# Mutational analysis of a nanobody designed against a ribonuclease P protein

The target was the protein component of ribonuclease P from Mycoplasmatota: MNKRYRLKRNEEIARIVRGRKRVSSPSFTLYYQKNNLKTNLYAISVGKKYGSAVERNYAKRVVREIMRPLLDVLPHVSVLIVVKEGSKTLKFLQLKEELTQLINQINQKINIEEN

The starting binder was a nanobody (VHH) of 116 residues: EVQLQASGGGLVQAGGSLRLSCAASRSISSFEFMGWYRQAPGKQRELVASIASSGRIIYPDSVKGRFAISRDNAENTVYLQMNSLKPEDTAVYYCNTFTRSIRSFWGQGTQVTVSS

The predicted pose of the binder on its target:
């Protein structure tokens, strides 16, 4: 159970979105902000328009599985992952490739800001 | 250790074309993906094109339909064909790879300047 990586506070989530730092693909939008913690935090948002509760929970499980190894490479950021309707037409490998590329973009953007 | 060598930049008139090349020191079929990023003065580095080991390609909307990424596994080289160039495409273009060991490597940039 990875509760230590969960971004839980609605105020913190809203602050990340208002910060306007984001990367996007057909299946996902990731809002991010560097944090001053010793760990990465993330939350997954799947809107009601996406589908049924079963479909939304499945999407969250897929994203959690993909994110598990990627948390090791992030440089202490808080990330809100918004799952878009485009993800419904893609298989696990395609979703993994897309999300991994977005994480690489965040990694690059954070490293440039620190330098 | 991965070394990337980017080339093909230059000065071109708006509406023109350029082709960038990125040669890798290792087999590119073993990478998770390769891609091109660009950075204009005072702006953040942004993705321009990405090609995954599966062949799946991603473009941002700003270049979609104008730029084409391709690869040649035999030459360990990835290409970016840039057509219908605009002054806002002016930037330093960087080649990047993300390996299956979850490491990112960068080449030196190549300057692309599009005059109006």
């Amino acid at each position: 159970m990875n509760k230590r990586y969960r971004l839980k506070r609605n105020e913190e989530i809203a602050r990340i979105v208002r910060g306007r730092k984001r990367v996007s693909s057909p299946s996902f939008t990731l809002y991010y902000q560097k944090n001053n913690l010793k760990t990465n935090l993330y939350a997954i948002s799947v809107g009601k328009k996406y589908g049924s509760a079963v479909e939304r929970n499945y999407a969250k499980r897929v994203v959690r599985e993909i994110m598990r190894p990627l948390l090791d490479v992030l440089p202490h950021v808080s990330v809100l992952i918004v799952v878009k309707e485009g993800s419904k037409t893609l298989k696990f490998l395609q979703l993994k490739e897309e999300l991994t590329q977005l994480i690489n973009q965040i990694n690059q953007k954070i490293n440039i800001e620190e330098n | 250790e991965v070394q990337l060598q980017a080339s093909g930049g230059g000065l071109v008139q708006a509406g023109g074309s350029l082709r960038l090349s990125c040669a890798a020191s290792r087999s590119i079929s073993s990478f998770e993906f390769m891609g091109w990023y660009r950075q204009a003065p005072g702006k953040q580095r942004e993705l321009v094109a990405s090609i995954a080991s599966s062949g799946r390609i991603i473009y941002p909307d700003s270049v979609k339909g104008r730029f084409a990424i391709s690869r040649d596994n035999a030459e360990n080289t990835v290409y970016l064909q840039m057509n219908s160039l605009k002054p806002e495409d002016t930037a330093v273009y960087y080649c990047n790879t993300f390996t299956r060991s979850i490491r990112s490597f960068w080449g030196q940039g190549t300057q692309v300047t599009v005059s109006s």

The site considered here was mostly helical. It ran from target Leu93 to Glu113, a stretch rich in long polar and charged side chains, and also took in Pro69, Leu70 and Val73 and the loop residues Pro26 and Leu90. Residues are numbered sequentially along each chain, without an antibody numbering scheme.

All structures and binding outcomes described here were computed, and none was measured. In each trial, a script introduced mutations into the parent sequence, meaning the best design up to that point, and the variant was compared with that parent.

## Positions across the three binding loops

Trial 1 combined Ile57→Glu in CDR2 with Phe98→Ile and Ile102→Gly in CDR3, and predicted binding was reduced. Neither the starting nanobody nor the variant could be placed reliably on the target, so no contact could account for the difference.

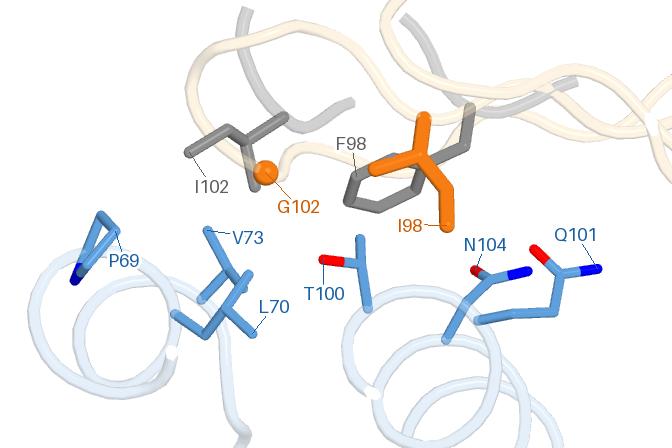
Binder Phe98→Ile and Ile102→Gly near target Leu70, Val73 and Asn104, with old side chains in gray, new ones in orange and target residues in blue. Each close-up shows one of several predicted models, with close polar atoms joined by dashes; only those that persist from model to model count as bonds in the text.

In trial 2, Ile102→Gly was made alone and was inferior by the score. Glycine removes a hydrophobic side chain and loosens the backbone. Either effect might have mattered, but the binding geometry remained uncertain.

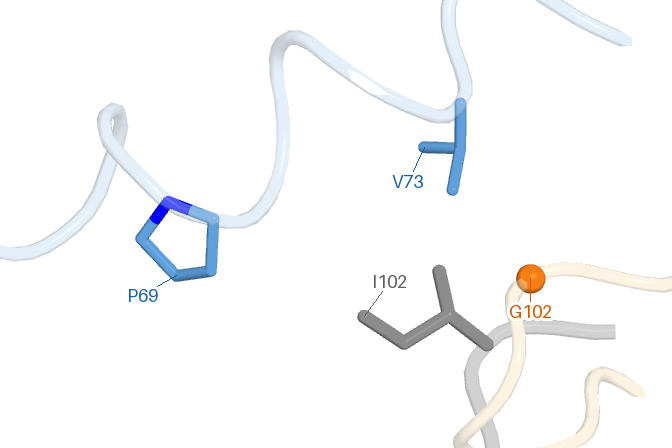
Binder Ile102→Gly beside target Pro69 and Val73.

Trial 3 introduced Ser50→Gly, Phe98→Arg and Ile102→Tyr, a combination expected to reduce affinity. CDR3 acquired a positive charge and carried its aromatic ring at a different position, but there was no dependable complex from which to interpret the loss.

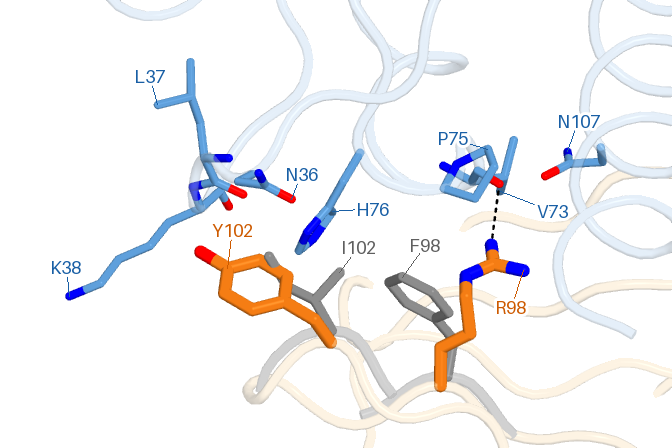
Binder Ile102→Tyr and Phe98→Arg near target Leu37, Val73 and His76, with the old binder laid onto the new pose.

With Phe33→Tyr, Ser54→Asp and Ile102→Val in trial 4, predicted binding was again reduced. One residue had changed in each CDR and the orientation was still unresolved, leaving the cause unknown. The starting design remained the parent sequence.

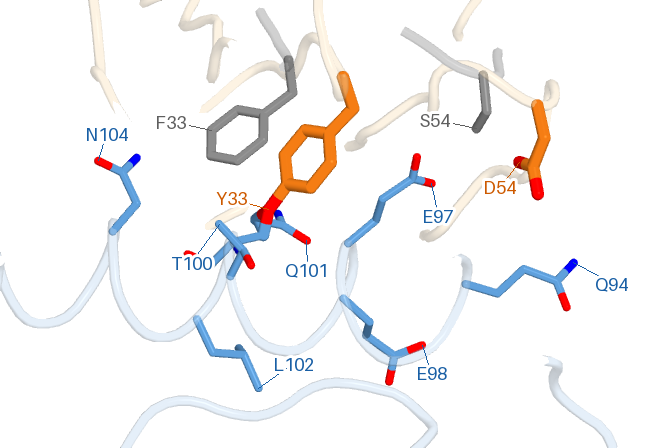
Binder Phe33→Tyr and Ser54→Asp with target Glu97, Thr100, Gln101 and Asn104.

## The CDR1 and CDR3 surfaces

Trial 5 made the single CDR1 mutation Glu32→Leu, which was expected to enhance affinity greatly. The nanobody now adopted a well-defined orientation, with Leu32 resting against target Lys96, Glu97 and Thr100. Although polar at their tips, these residues offer methylene and methyl groups that suit a leucine. The mutation probably supplied this nonpolar packing while removing a negative charge near target Glu97. The variant became the parent sequence.

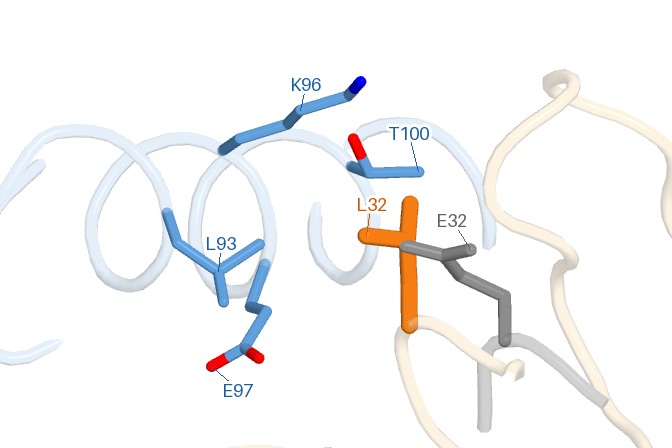
Binder Glu32→Leu among target Leu93, Lys96, Glu97 and Thr100.

Ala52→Gly, Arg100→Ala and Ile102→Gly, made together in trial 6, left predicted binding essentially unchanged. Binder Ile102 had lain against target Pro69, Leu70 and Val73, whereas glycine only grazed Val73. Gly52 kept little of alanine's contact with target Glu97, and Ala100 gave up arginine's marginal approach to target Leu93 and Lys96. Elsewhere, binder Ser54 met target Leu93, binder Ile58 met target Glu98, and binder Ser104 hydrogen-bonded to target Asn104. These gains may have offset the losses, and the parent was retained.

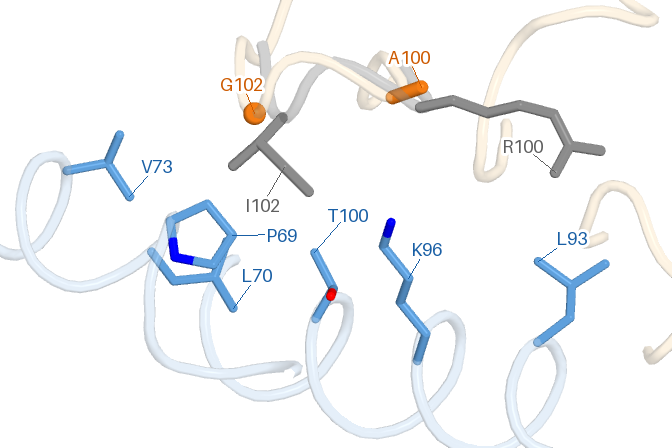
Binder Ile102→Gly and Arg100→Ala with target Pro69, Leu70, Val73, Leu93 and Lys96.

Trial 7 paired Arg100→Tyr with Ile102→Gly and was far inferior by the score. The nanobody no longer had a reliable placement. Since Gly102 had been tolerated in trial 6, the bulky tyrosine or the absence of compensation from Gly52 may have made the difference.

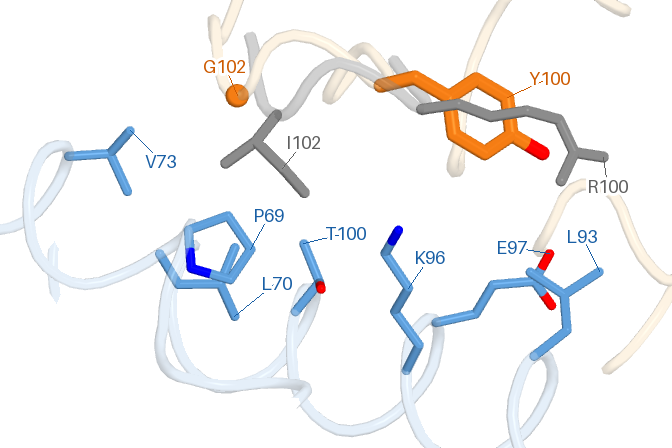
Binder Ile102→Gly and Arg100→Tyr near target Pro69, Leu70, Leu93 and Lys96.

In trial 8, Leu32→Lys and Phe98→Trp sharply reduced predicted binding. In the parent, binder Phe98 had fitted against target Leu70, Thr100 and Asn104, but the variant could not be positioned with confidence. Lysine would bring a positive charge close to target Lys96, and tryptophan might overfill the phenylalanine's space. The trial did not separate these possibilities.

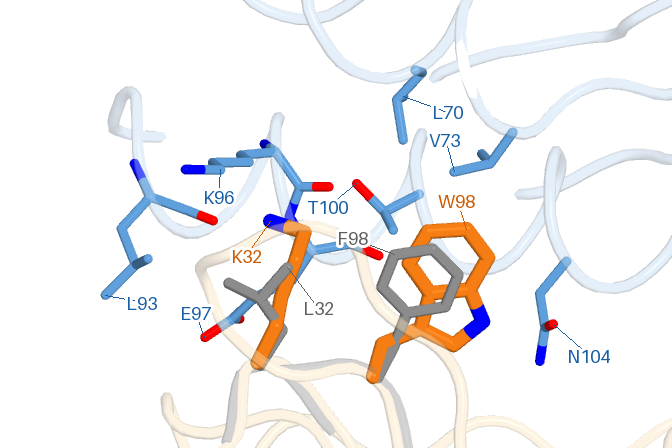
Binder Phe98→Trp and Leu32→Lys near target Leu70, Lys96, Thr100 and Asn104, with the variant laid onto the parent's pose.

## CDR2 and the neighbouring loops

Trial 9 comprised Ala52→Gly, Ile58→Leu and Ile102→Leu, and predicted binding was improved. Binder Ile58 had only brushed target Gln101, whereas Leu58 settled against the nonpolar ring of target Pro26. Leu102 preserved the contact with target Pro69 and Leu70, though not with Val73. Gly52 again largely released target Glu97, and the contacts of binder Ser54 with target Leu93 and binder Ser104 with target Asn104 reappeared. Binder Gln44 lost its packing against target Lys109.

Comparison with trial 6 suggested that glycine let CDR2 seat differently, this time with a hydrophobic residue still at position 102. No mutation was isolated, and all three were carried forward.

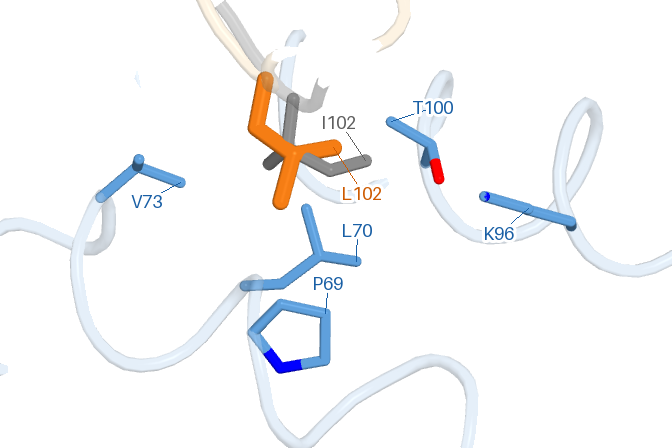
Binder Ile102→Leu beside target Pro69, Leu70 and Val73.

The trial 10 variant, carrying Gly52→Ser, Ser53→Leu and Leu58→Tyr, was inferior by the score. Ser52 gained a hydrogen bond and packing with target Glu97, but Leu53, lacking a hydroxyl, kept only its backbone bond to that residue. Tyr58 found no stable partner in place of target Pro26, and binder Ser54 left target Leu93. The new hydrogen bond apparently did not repay these losses.

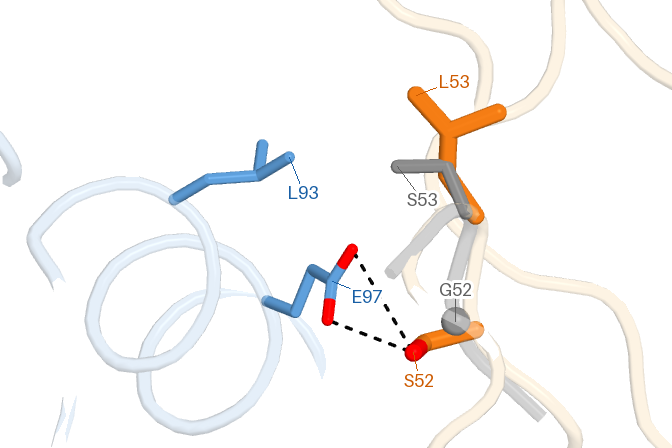
Binder Ser53→Leu and Gly52→Ser with target Leu93 and Glu97.

Trial 11 brought together Leu32→Phe, Ser50→Gly and Arg56→Gly, which were expected to reduce affinity substantially. No trustworthy arrangement of the complex remained. In the parent, Ser50 had hydrogen-bonded to target Gln101, while Arg56 had lain along target Leu90 and Gln94 and formed a salt bridge with Glu98. Glycines could replace neither side chain, and phenylalanine may also have been too large for position 32.

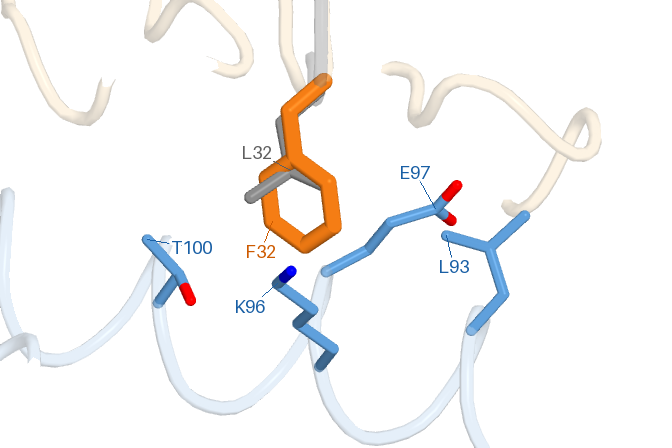
Binder Leu32→Phe near target Lys96, Glu97 and Thr100, with the variant laid onto the parent's pose.

After Gly52→Ala, Leu102→Gly and Arg103→Lys in trial 12, predicted binding was greatly reduced. Ala52 regained contact with target Glu97, but binder Ser54 and Leu58 parted from target Leu93 and Pro26, respectively. Gly102 abandoned target Pro69 and Leu70 and scarcely reached Val73. Neither residue at binder position 103 engaged the target consistently. The likeliest explanation was therefore a simultaneous loss of packing in CDR2 and CDR3.

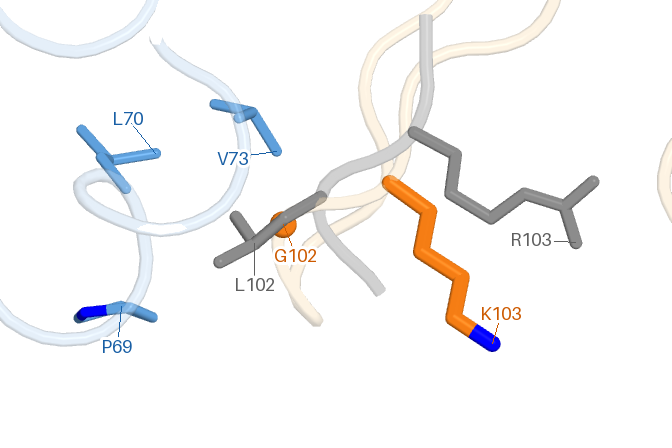
Binder Leu102→Gly and Arg103→Lys with target Pro69, Leu70 and Val73.

Trial 13 coupled Phe33→Val with Arg56→Tyr and was superior by the score. Tyr56 kept the contacts with target Leu90 and Gln94 and replaced the salt bridge to Glu98 with packing and a hydrogen bond, as a ring bearing a hydroxyl can. Phe33 had covered target Thr100, Gln101 and Asn104, whereas the smaller valine sat against Glu97 and Thr100.

The binder's framework Tyr37 now packed against target Gln101 and Asn104, plausibly using the vacated space, and binder Gln44 returned to target Lys109. Binder Phe98 lost target Leu70, and binder Ser104 lost its bond to target Asn104. Both mutations entered the parent sequence, with their separate contributions unresolved.

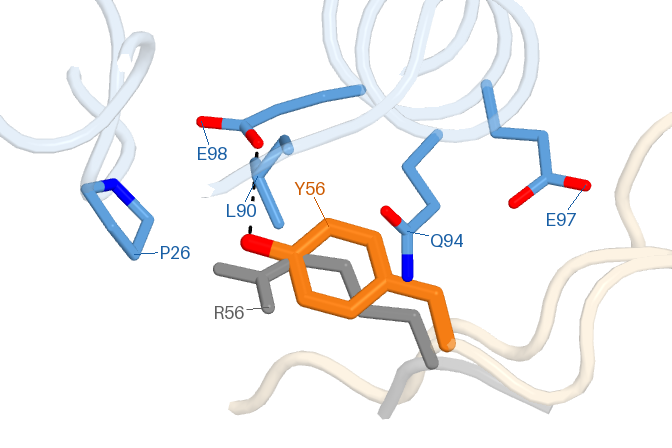
Binder Arg56→Tyr among target Leu90, Gln94 and Glu98.

Gly35→Ser and Ser54→Trp followed in trial 14 and were expected to reduce affinity markedly. Ser35 formed a hydrogen bond to target Gln101, which glycine had hardly contacted, and binder Val33 also met Gln101. However, binder Tyr37 lost its packing against target Gln101 and Asn104, and binder Gln44 its bond to the backbone of target Lys109. Trp54 lay against target Leu93 and Glu97 and kept the backbone bond to Glu97, but serine's side-chain bond was gone. Added bulk at either position may have disturbed a close fit.

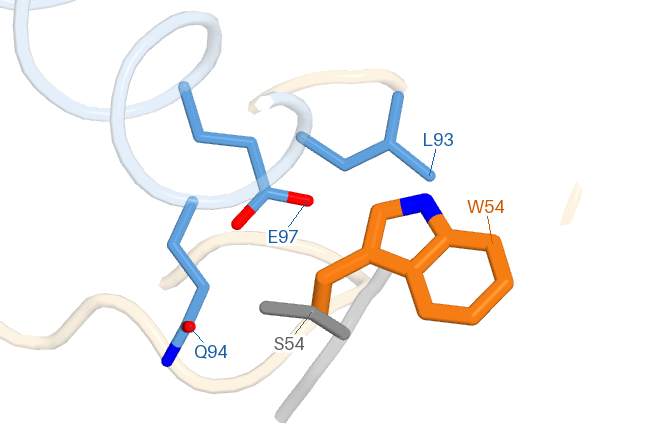
Binder Ser54→Trp beside target Leu93, Gln94 and Glu97.

## The helical face around target Glu97 and Asn104

Trial 15 introduced Val33→Asn, Asn96→Lys and Phe98→Ser, and the variant was far inferior by the score. Asn33 bonded to the backbone of target Glu97 but lost Thr100. Ser98 bonded to target Asn104, giving up the ring's packing against Val73, Thr100 and Asn104. The binder's new Lys96 did not preserve asparagine's hydrogen bond to target Asn104, and binder Tyr37 lost both its bond to that residue and its packing there and at Gln101. New polar contacts seemed a poor substitute for the fitted surface they replaced.

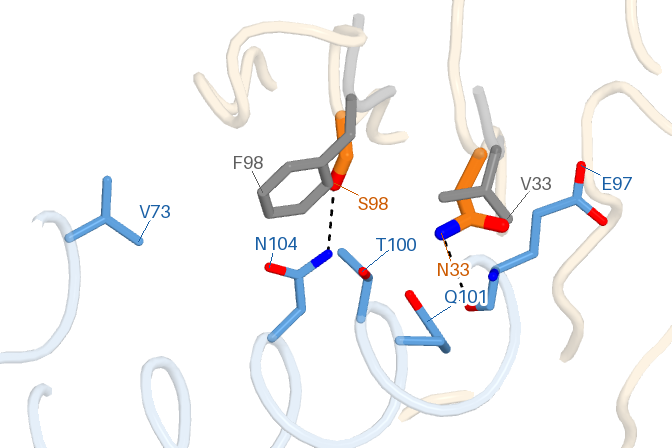
Binder Val33→Asn and Phe98→Ser with target Val73, Glu97, Thr100 and Asn104.

In trial 16, Leu32→Glu and Val33→Phe restored two starting residues alongside Ser53→Ile, and predicted binding was reduced. Glu32 formed a salt bridge with target Lys96, so glutamate could be accommodated in this background, but leucine's packing was lost. Ile53 reached target Leu93 at the cost of the hydroxyl bond to Glu97. Phe33 reclaimed target Gln101 and Asn104 as binder Tyr37 stopped packing against them and Gln108, suggesting that the two rings competed for one surface. Contacts gained by binder Leu102 with target Val73 and binder Ser104 with target Asn104 evidently did not compensate.

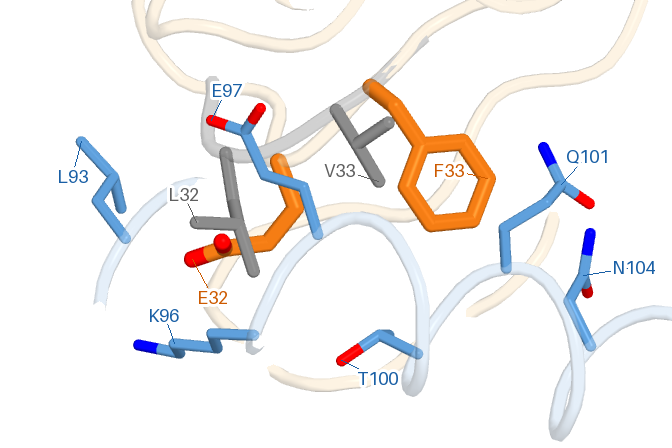
Binder Val33→Phe and Leu32→Glu with target Lys96, Thr100, Gln101 and Asn104.

Leu32→Phe and Asn96→Arg, tested in trial 17, severely reduced predicted binding. The nanobody's placement became uncertain, as it had in the earlier variant carrying Phe32. Crowding near target Lys96, Glu97 and Thr100 was one plausible cause. Replacing the short hydrogen-bond partner of target Asn104 with a long, charged arginine was another.

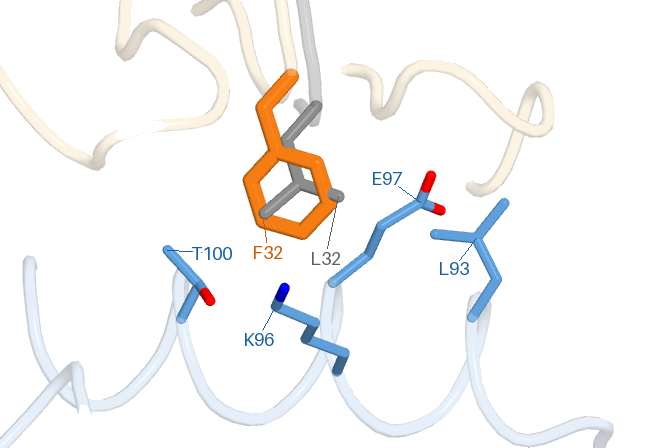
Binder Leu32→Phe with target Leu93, Lys96, Glu97 and Thr100.

Trial 18 combined Leu32→Thr, Ser54→Glu and Tyr56→Trp and was expected to reduce affinity. Of leucine's partners, the shorter Thr32 retained only target Glu97. Glu54 stayed against target Leu93 but no longer hydrogen-bonded to Glu97, whose like charge may have repelled it. Trp56 packed along target Gln94, Glu97 and Glu98, losing Leu90 and transferring its hydrogen bond from Glu98 to Glu97. Binder Val33 met target Gln101, while binder Tyr37 lost its bond to Gln101 and its packing there and at Asn104. The parent was kept.

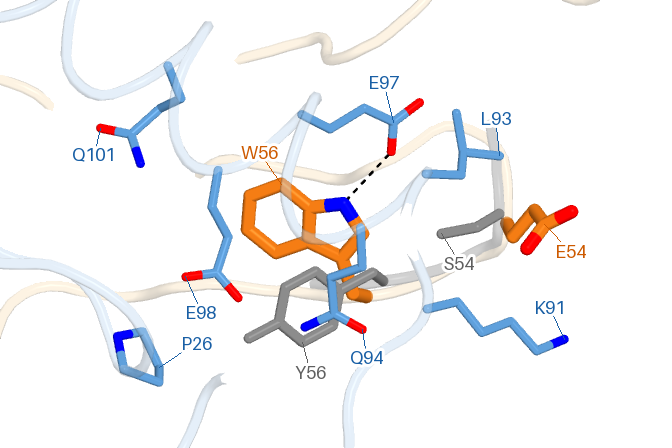
Binder Tyr56→Trp and Ser54→Glu with target Leu93, Gln94, Glu97 and Glu98.

## The interface as a whole

The best design overall was the sequence from trial 13: EVQLQASGGGLVQAGGSLRLSCAASRSISSFLVMGWYRQAPGKQRELVASIGSSGYILYPDSVKGRFAISRDNAENTVYLQMNSLKPEDTAVYYCNTFTRSLRSFWGQGTQVTVSS

It carried Glu32→Leu, Phe33→Val, Ala52→Gly, Arg56→Tyr, Ile58→Leu and Ile102→Leu. Its predicted binding was greatly improved over that of the starting nanobody, and its interface was modelled with confidence.

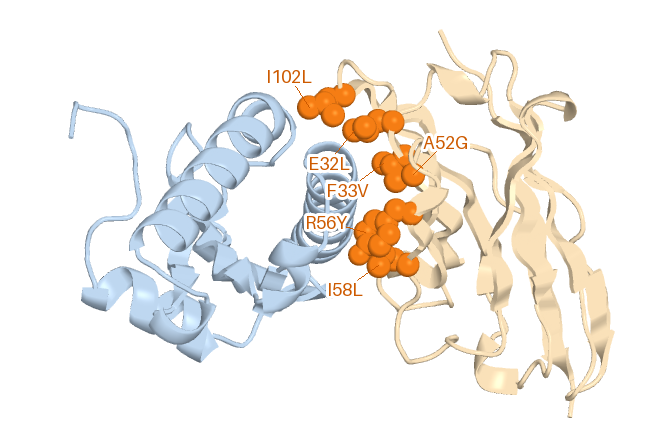
The whole final complex, with the target in pale blue, the binder in pale orange and side chains that differ from the start as orange spheres.

The predictions favored a medium-sized aliphatic residue at binder position 32, against target Lys96, Glu97 and Thr100. Leucine there was the only improvement isolated by a single mutation. The other preferences were inferred largely from combinations. They included a compact Val33, leaving room for framework Tyr37 on target Gln101 and Asn104, and hydrophobic Leu58, Phe98 and Leu102, facing target Pro26, Val73 and the Pro69–Leu70 pair, respectively. Binder Tyr56 offered both a ring and a hydroxyl to the surface around target Glu98.

At the target's polar groups, the predictions favored short hydrogen-bonding partners: binder Ser53 and Ser54, next to Gly52, for target Glu97, binder Ser50 for target Gln101, and binder Asn96 for target Asn104. Framework Gln44, Arg45, Leu47 and Trp106 extended the interface toward target Gln105, Gln108, Lys109 and Ile112.

They disfavored combinations that put charged or aromatic residues at binder position 32, enlarged the short polar residues or replaced Phe98, and glycine at position 102 was at best neutral. Variants that gained a hydrogen bond or salt bridge while surrendering established packing, particularly that of binder Tyr37, were generally predicted to bind less well.